Review of a minibinder against a bacterial GST N-terminal domain-containing protein

A glutamine on one of the target's helices is the landmark of this site: in the starting design, leucine and phenylalanine from the binder lie against it while a binder glutamine hydrogen-bonds to it. The target is a bacterial GST N-terminal domain-containing protein, and the 94-residue minibinder meets it with its second and third helices.

Target sequence: MQLIGMLDSPYVRRVAISLQLLELRFEHRALSVFSTFDEFQRINPLVKAPTLICDDGTVLIDSGLILDYAETLAAPRSLMPSALAPRTQALRRIGLALAACEKSVQVVYEHNLRPREKLHQPWLERVTGQLHAALQALQDEWEGRVPELSEANIDQAAVSTAVAWQFAVQMLPELIDPARYPALVELSTRAERLAPFRAAPHGLGTCSDSA

Starting binder sequence: GVEELLAALEEIYNTALAWKREMERTGNDFLAEQYAGLINRVARTYNSVKKRGGSPEEIEAYAELIDNFESQLAALERNSRKFIRELKRLGLYR

Structure prediction before any mutation:
Amino acid sequence: MQLIGMLDSPYVRRVAISLQLLELRFEHRALSVFSTFDEFQRINPLVKAPTLICDDGTVLIDSGLILDYAETLAAPRSLMPSALAPRTQALRRIGLALAACEKSVQVVYEHNLRPREKLHQPWLERVTGQLHAALQALQDEWEGRVPELSEANIDQAAVSTAVAWQFAVQMLPELIDPARYPALVELSTRAERLAPFRAAPHGLGTCSDSA
Amino acid sequence: GVEELLAALEEIYNTALAWKREMERTGNDFLAEQYAGLINRVARTYNSVKKRGGSPEEIEAYAELIDNFESQLAALERNSRKFIRELKRLGLYR
Repeated sequence: MQLIGMLDSPYVRRVAISLQLLELRFEHRALSVFSTFDEFQRINPLVKAPTLICDDGTVLIDSGLILDYAETLAAPRSLMPSALAPRTQALRRIGLALAACEKSVQVVYEHNLRPREKLHQPWLERVTGQLHAALQALQDEWEGRVPELSEANIDQAAVSTAVAWQFAVQMLPELIDPARYPALVELSTRAERLAPFRAAPHGLGTCSDSA
Repeated sequence: GVEELLAALEEIYNTALAWKREMERTGNDFLAEQYAGLINRVARTYNSVKKRGGSPEEIEAYAELIDNFESQLAALERNSRKFIRELKRLGLYR
């Protein structure tokens, strides 16, 4: 199967890390293979990063749906708790992590990619507030509860939180004071030491076997 | 402390800038743009480190972020070396 997209997307990165942790074989292809992102969208305007091409040729989009498929392939290996109560907690944490990713991307788009004449200050303040609310909710979820992490015990909630934190703090350093989010720092520090994270650093490119 | 963080960021910046210039010189504008993105994030983080200073929490967070920048630089360097090896194989590298 083929994962398509670059690791500067937190959604591509969470999939790439998760596929490694699930011990699934995949080829990781960057968007640069299609010369430009606009060219990729012209060929398939419904396809966005991440995209997974299954072995039967089926095209999946959306990182959550891709990972639901990957969980089925990897069974009985899973990054999700099976019991309802811990699974419900994991789903809440994942939802907050994905909200933080969404708001981070919106702020990055508004400041770094949007033409300055289209900047809308009240909307930007609202989205920035929503980003901080999502990060604060994640901080509250993990405070006093960050485990020691290994490839054997890390779950999707920790993967998604660590990826969301790294994207936000490095893309928005003026807006994110890491002293406000010490549990997220602790979680990210522990997660980012693991080989699947080291093989999938933020930035251009694809997964590697290097640490 | 803060001085070590700023020195590490400066080293990443200078290394990435040297590679950006090499990619421009050899005609790889795609990789040159990617080094430019890393340079921008490193420079903005440098300014944030100077402004927020040196609580233990800030130092730990910025040290982890610097380690992540180093991983990003290493990935770009691997791609740059692959590109240069291909140019040498084709007799196009000067």

All structures and binding effects here are model predictions, and experiments might show something different. Each round makes a replacement in the parent, meaning the best design up to that point, and is judged against it.

Round 1. Glu57Val, in helix 3, increases predicted affinity greatly. The glutamate only grazes the target's Ala179, whereas valine settles against Ala179, Pro182 and Val185. A compact hydrophobic side chain probably suits this nonpolar patch better than a carboxylate, which is costly to take out of water. The binder's Arg41 also gains a hydrogen bond to target Gln170, which may contribute. Val57 is carried forward.

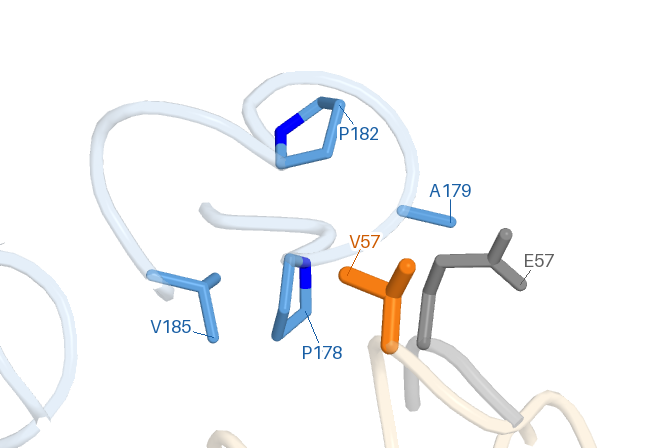
Glu57Val, with the old side chain in gray, the new one in orange, and target Pro178, Ala179, Pro182 and Val185 in blue. In every panel, a dashed line is a polar contact in that particular model; the description keeps to bonds found in a majority of the models.

Round 2. Phe30Arg, in helix 2, is predicted to weaken binding. The phenyl ring rests on the target's Leu204, while arginine gives up that contact and merely brushes target Ser32. The likely cost is a hydrophobic pairing lost with no salt bridge to make up for it. The parent keeps Phe30.

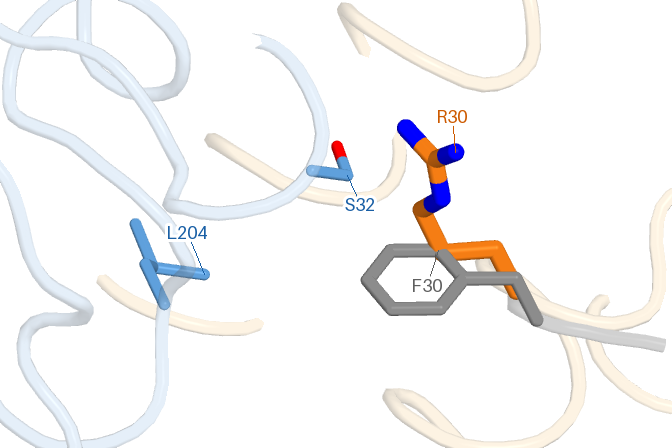
Phe30Arg beside target Ser32 and Leu204.

Round 3. With Arg44Ala, in helix 2, predicted binding is sharply reduced. Arginine hydrogen-bonds to the backbone of target Met171, lies along Pro173 and Glu174, and forms a salt bridge with Glu174. Alanine retains only a nonpolar contact with Glu174. Elsewhere, binder Arg41 lets go of target Gln170, and binder Asn68 of target Gln166. Arginine's length and charged tip appear to anchor this region in a way a methyl group cannot, and Arg44 stays.

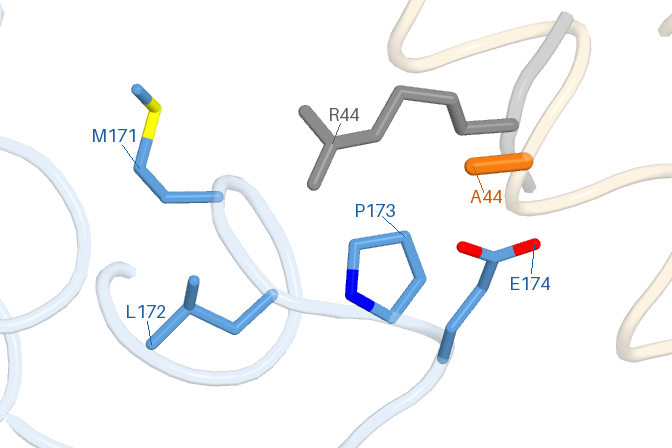
Arg44Ala with target Met171, Leu172, Pro173 and Glu174.

Round 4. The Tyr62His variant, altered in helix 3, is predicted to bind much worse. Tyrosine sits against the target's Pro178, but histidine finds no lasting partner. Aromatic faces pair well with proline rings, and the smaller, more polar imidazole is probably a poor substitute. Binder Phe30 also leaves target Leu204, and new contacts from binder Glu64 to target Ser188 and from binder Gln72 to target Gly203 do not compensate. Tyr62 is retained.

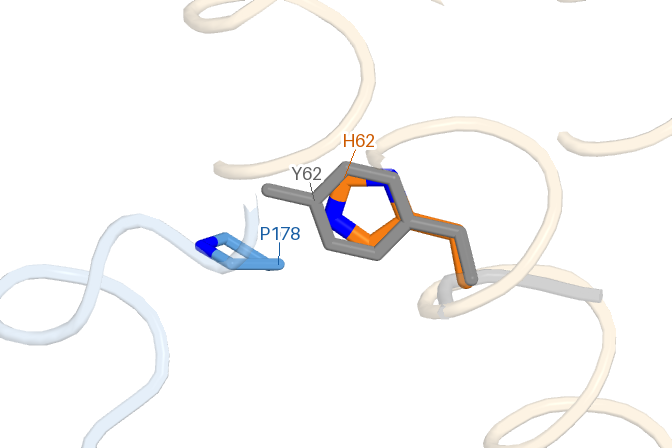
Tyr62His next to target Pro178.

Round 5. Glu64Lys, in helix 3, makes the design far less likely to bind, by the model. Glutamate hydrogen-bonds to the target's Gln166 and Ser188 and touches Thr189 and Glu192, despite sharing a negative charge with Glu192. Lysine still touches Thr189 and Glu192, but it loses the hydrogen bonds and brings its positive charge near target Arg198. Reversing the charge thus seems to exchange one repulsion for another while forfeiting polar bonding. The replacement is dropped.

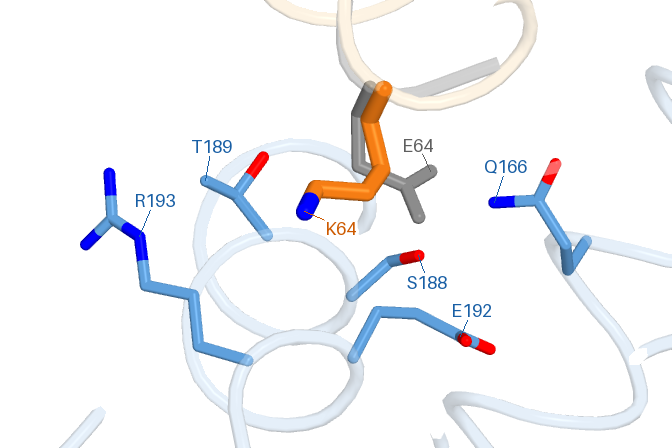
Glu64Lys among target Gln166, Ser188, Thr189, Glu192 and Arg193.

Round 6. Glu60His, in helix 3, leaves predicted binding essentially unchanged. Both side chains lie against the target's Val185 and Thr189 and hydrogen-bond to Thr189. Histidine reproduces what glutamate does, which suggests that the negative charge matters little here. The parent continues with Glu60.

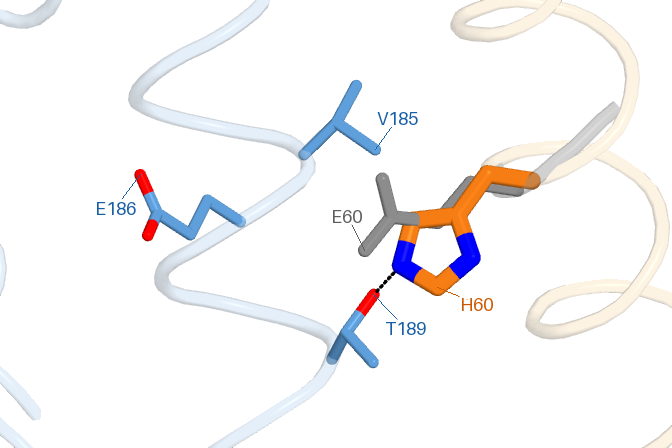
Glu60His with target Val185, Glu186 and Thr189.

Round 7. With Ala61Trp, in helix 3, predicted affinity decreases steeply. Alanine fits against the target's Pro178 and Val185, and tryptophan reaches these as well as Trp165, Gln166, Val169 and Ser188. However, binder Val57 loses target Pro182, binder Glu60 loses target Val185, and binder Phe30 loses target Leu204. The indole probably wedges apart surfaces that fit closely around a methyl group, so its wider reach comes at the expense of the rest of the interface. Ala61 stays.

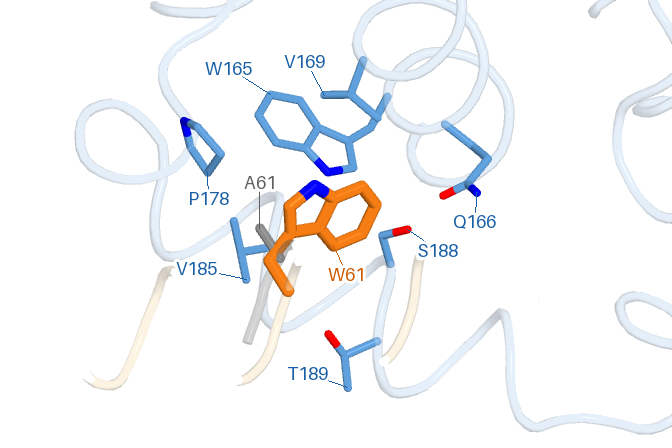
Ala61Trp amid target Trp165, Gln166, Val169, Pro178, Val185 and Ser188.

Round 8. Arg78Gln, farther along helix 3, is predicted to bind about as well as the parent. Arginine makes only glancing contact with the target's Asp209, and glutamine has no consistent contact at all. The opposite charges apparently contribute little at this edge of the interface. The replacement is not adopted.

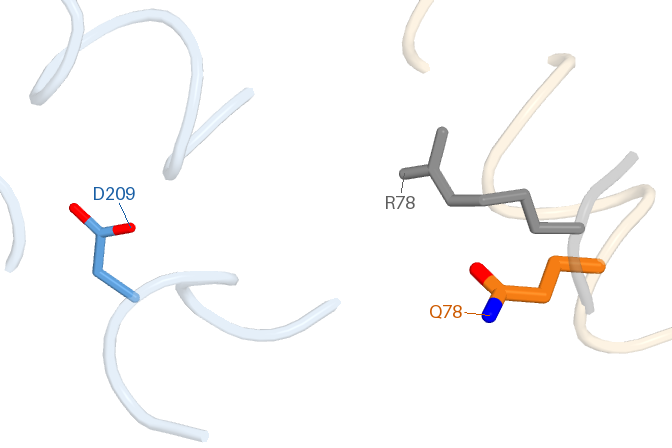
Arg78Gln and target Asp209.

Round 9. Glu58Asp, in helix 3, reduces predicted binding. Glutamate leans on the target's Ala179 and sits near the negative charge of Asp177. Aspartate remains near that charge and trades the nonpolar contact for a hydrogen bond to the Ala179 backbone, while binder Phe30 slips off target Leu204. Shortening the side chain may sacrifice useful packing without relieving the repulsion. The parent keeps Glu58.

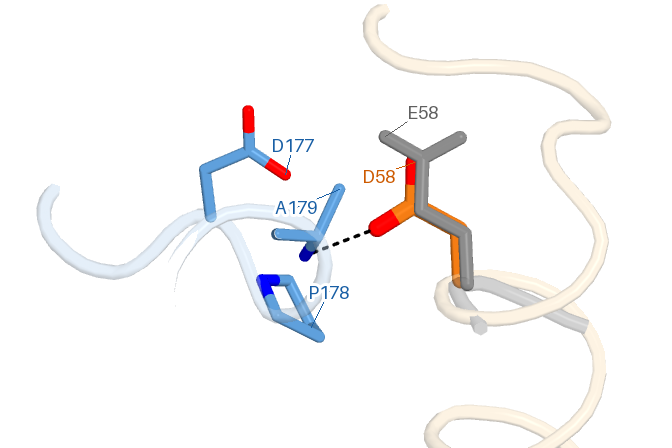
Glu58Asp beside target Asp177, Pro178 and Ala179.

Round 10. Arg41Ser, in helix 2, is predicted to weaken binding severely. Arginine stretches across the target's Gln170 and Met171 and hydrogen-bonds to Gln170. Serine holds on to neither, presumably because it is too short to span the gap. The contacts of binder Phe30 with target Leu204 and binder Asn68 with target Gln166 disappear too, although binder Ser48 gains packing against target Pro173. Arg41 is retained.

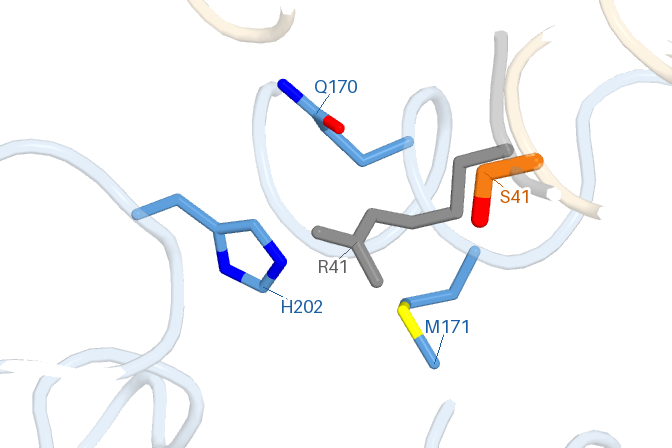
Arg41Ser with target Gln170, Met171 and His202.

Round 11. With Glu64Thr, in helix 3, predicted binding is improved. Threonine gives up glutamate's hydrogen bonds to the target's Gln166 and Ser188, forms one to Thr189, and still touches Glu192 without opposing its charge. Read alongside the lysine of round 5, this suggests that a small, neutral hydrogen-bonding group suits a spot with both target Glu192 and Arg198 nearby, where either charge can meet its like. Thr64 joins Val57 in the parent.

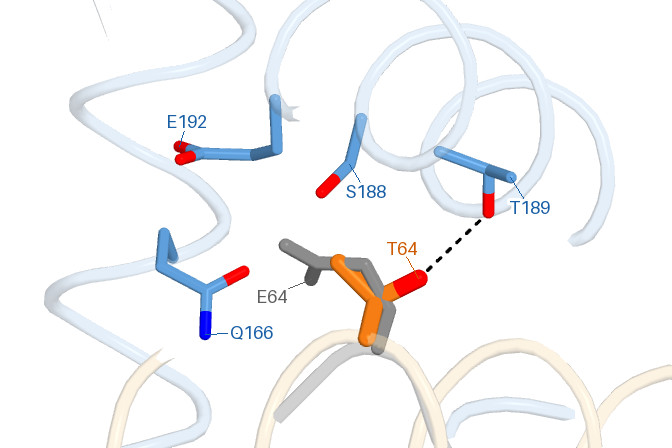
Glu64Thr among target Gln166, Ser188, Thr189 and Glu192.

Round 12. Ser71Asp, in helix 3, is predicted to strengthen binding. Serine touches the target's Pro201, and aspartate preserves that contact while reaching Arg198 to form a salt bridge. The new charge pair is the most plausible source of the gain, though binder Arg41 also picks up contact with target Met171. Asp71 is carried forward with Val57 and Thr64.

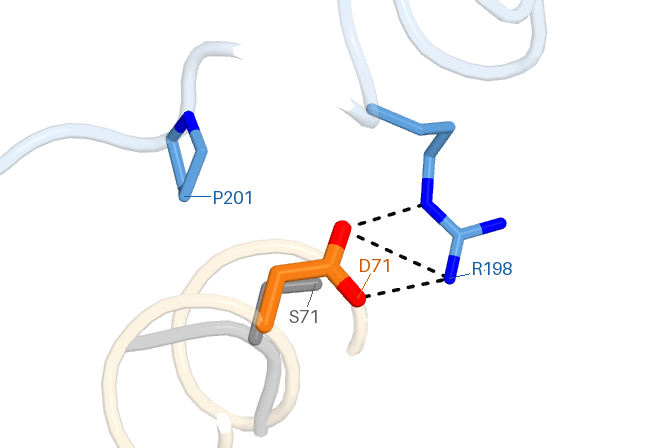
Ser71Asp next to target Arg198 and Pro201.

Round 13. Glu60Arg, in helix 3, has no appreciable effect on predicted affinity. Glutamate lies against the target's Val185 and Thr189 and hydrogen-bonds to the latter, whereas arginine only skims them. The contacts alone do not explain why this loss is tolerated, but together with the histidine of round 6 it suggests that little depends on this position. Glu60 remains.

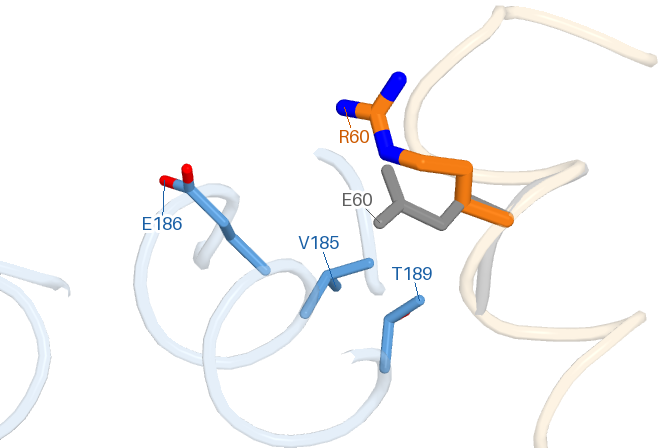
Glu60Arg with target Val185, Glu186 and Thr189.

Round 14. The Leu65Phe variant, altered in helix 3, is much less likely to bind, by the model. Leucine rests against the target's Gln170, while phenylalanine meets Gln166 and Val169 instead. Other binder residues rearrange: Asn68 moves from target Gln166 to Gln170 and Pro201, Arg41 exchanges target Met171 for His202, and Phe30 loses target Leu204. The rigid ring seems too bulky to fit without disturbing its surroundings. The parent keeps Leu65.

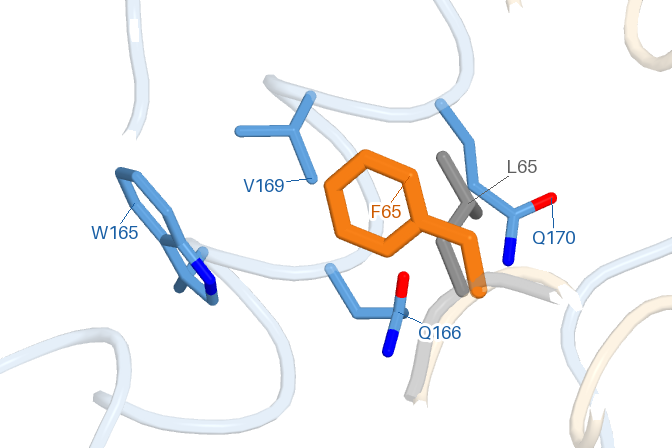
Leu65Phe beside target Trp165, Gln166, Val169 and Gln170.

Round 15. After Asn68Phe, in helix 3, predicted binding is about the same. Asparagine touches the target's Gln166, and phenylalanine extends to Arg13, Gln170 and His202 as well, while binder Asp71 loses contact with target Pro201. There appears to be room for a ring, but covering polar groups with a nonpolar surface may cancel the benefit of the added packing. Asn68 stays.

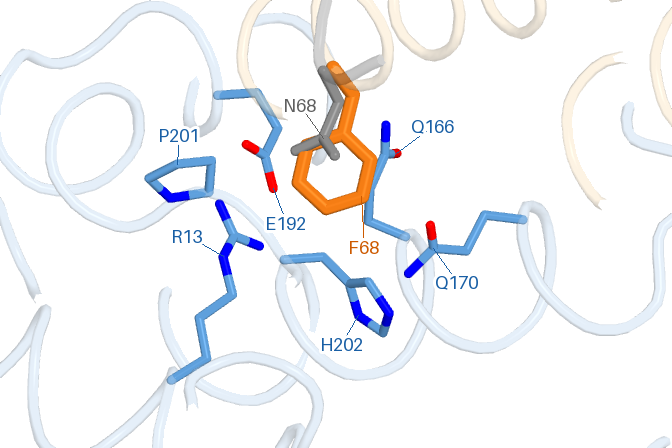
Asn68Phe amid target Arg13, Gln166, Gln170, Pro201 and His202.

The best design overall is Glu57Val + Glu64Thr + Ser71Asp. It is predicted to bind far better than the starting design, and its interface is modelled with confidence.

Final binder sequence: GVEELLAALEEIYNTALAWKREMERTGNDFLAEQYAGLINRVARTYNSVKKRGGSPVEIEAYATLIDNFEDQLAALERNSRKFIRELKRLGLYR

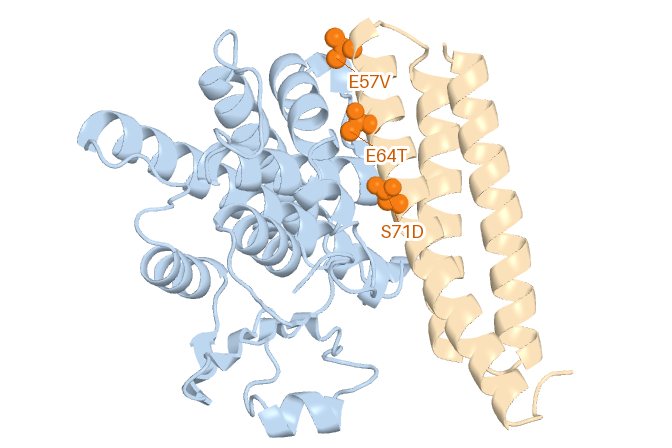
The final complex, with the target in pale blue, the binder in pale orange, and the side chains of Glu57Val + Glu64Thr + Ser71Asp as orange spheres.

On binder helix 2, the predictions favor long, hydrogen-bonding arginines: Arg41 for target Gln170 and Met171, and Arg44 for the Met171 backbone and Glu174. They also favor a hydrophobic side chain such as Phe30 against target Leu204, a contact missing from many of the variants predicted to bind worse. Binder Ser48 and Arg52 bond to the backbone around target Pro173, and binder Phe69 and Gln72 engage target Gln170, but no round tests these positions.

On binder helix 3, the predictions favor a compact hydrophobic residue at 57 for the target's Ala179, Pro182 and Val185 patch, a very small one at 61, tyrosine at 62 against target Pro178, and leucine at 65 against target Gln170. Position 64 does best with a small, neutral hydrogen-bonding side chain, and 71 with an acid that can pair with target Arg198. Positions 60, 68 and 78 tolerate the replacements tried without benefiting from them. By the model, the changes to avoid are truncating Arg41 or Arg44, shrinking Glu58 or Tyr62, placing a positive charge at 30 or 64, and forcing an aromatic ring into 61 or 65.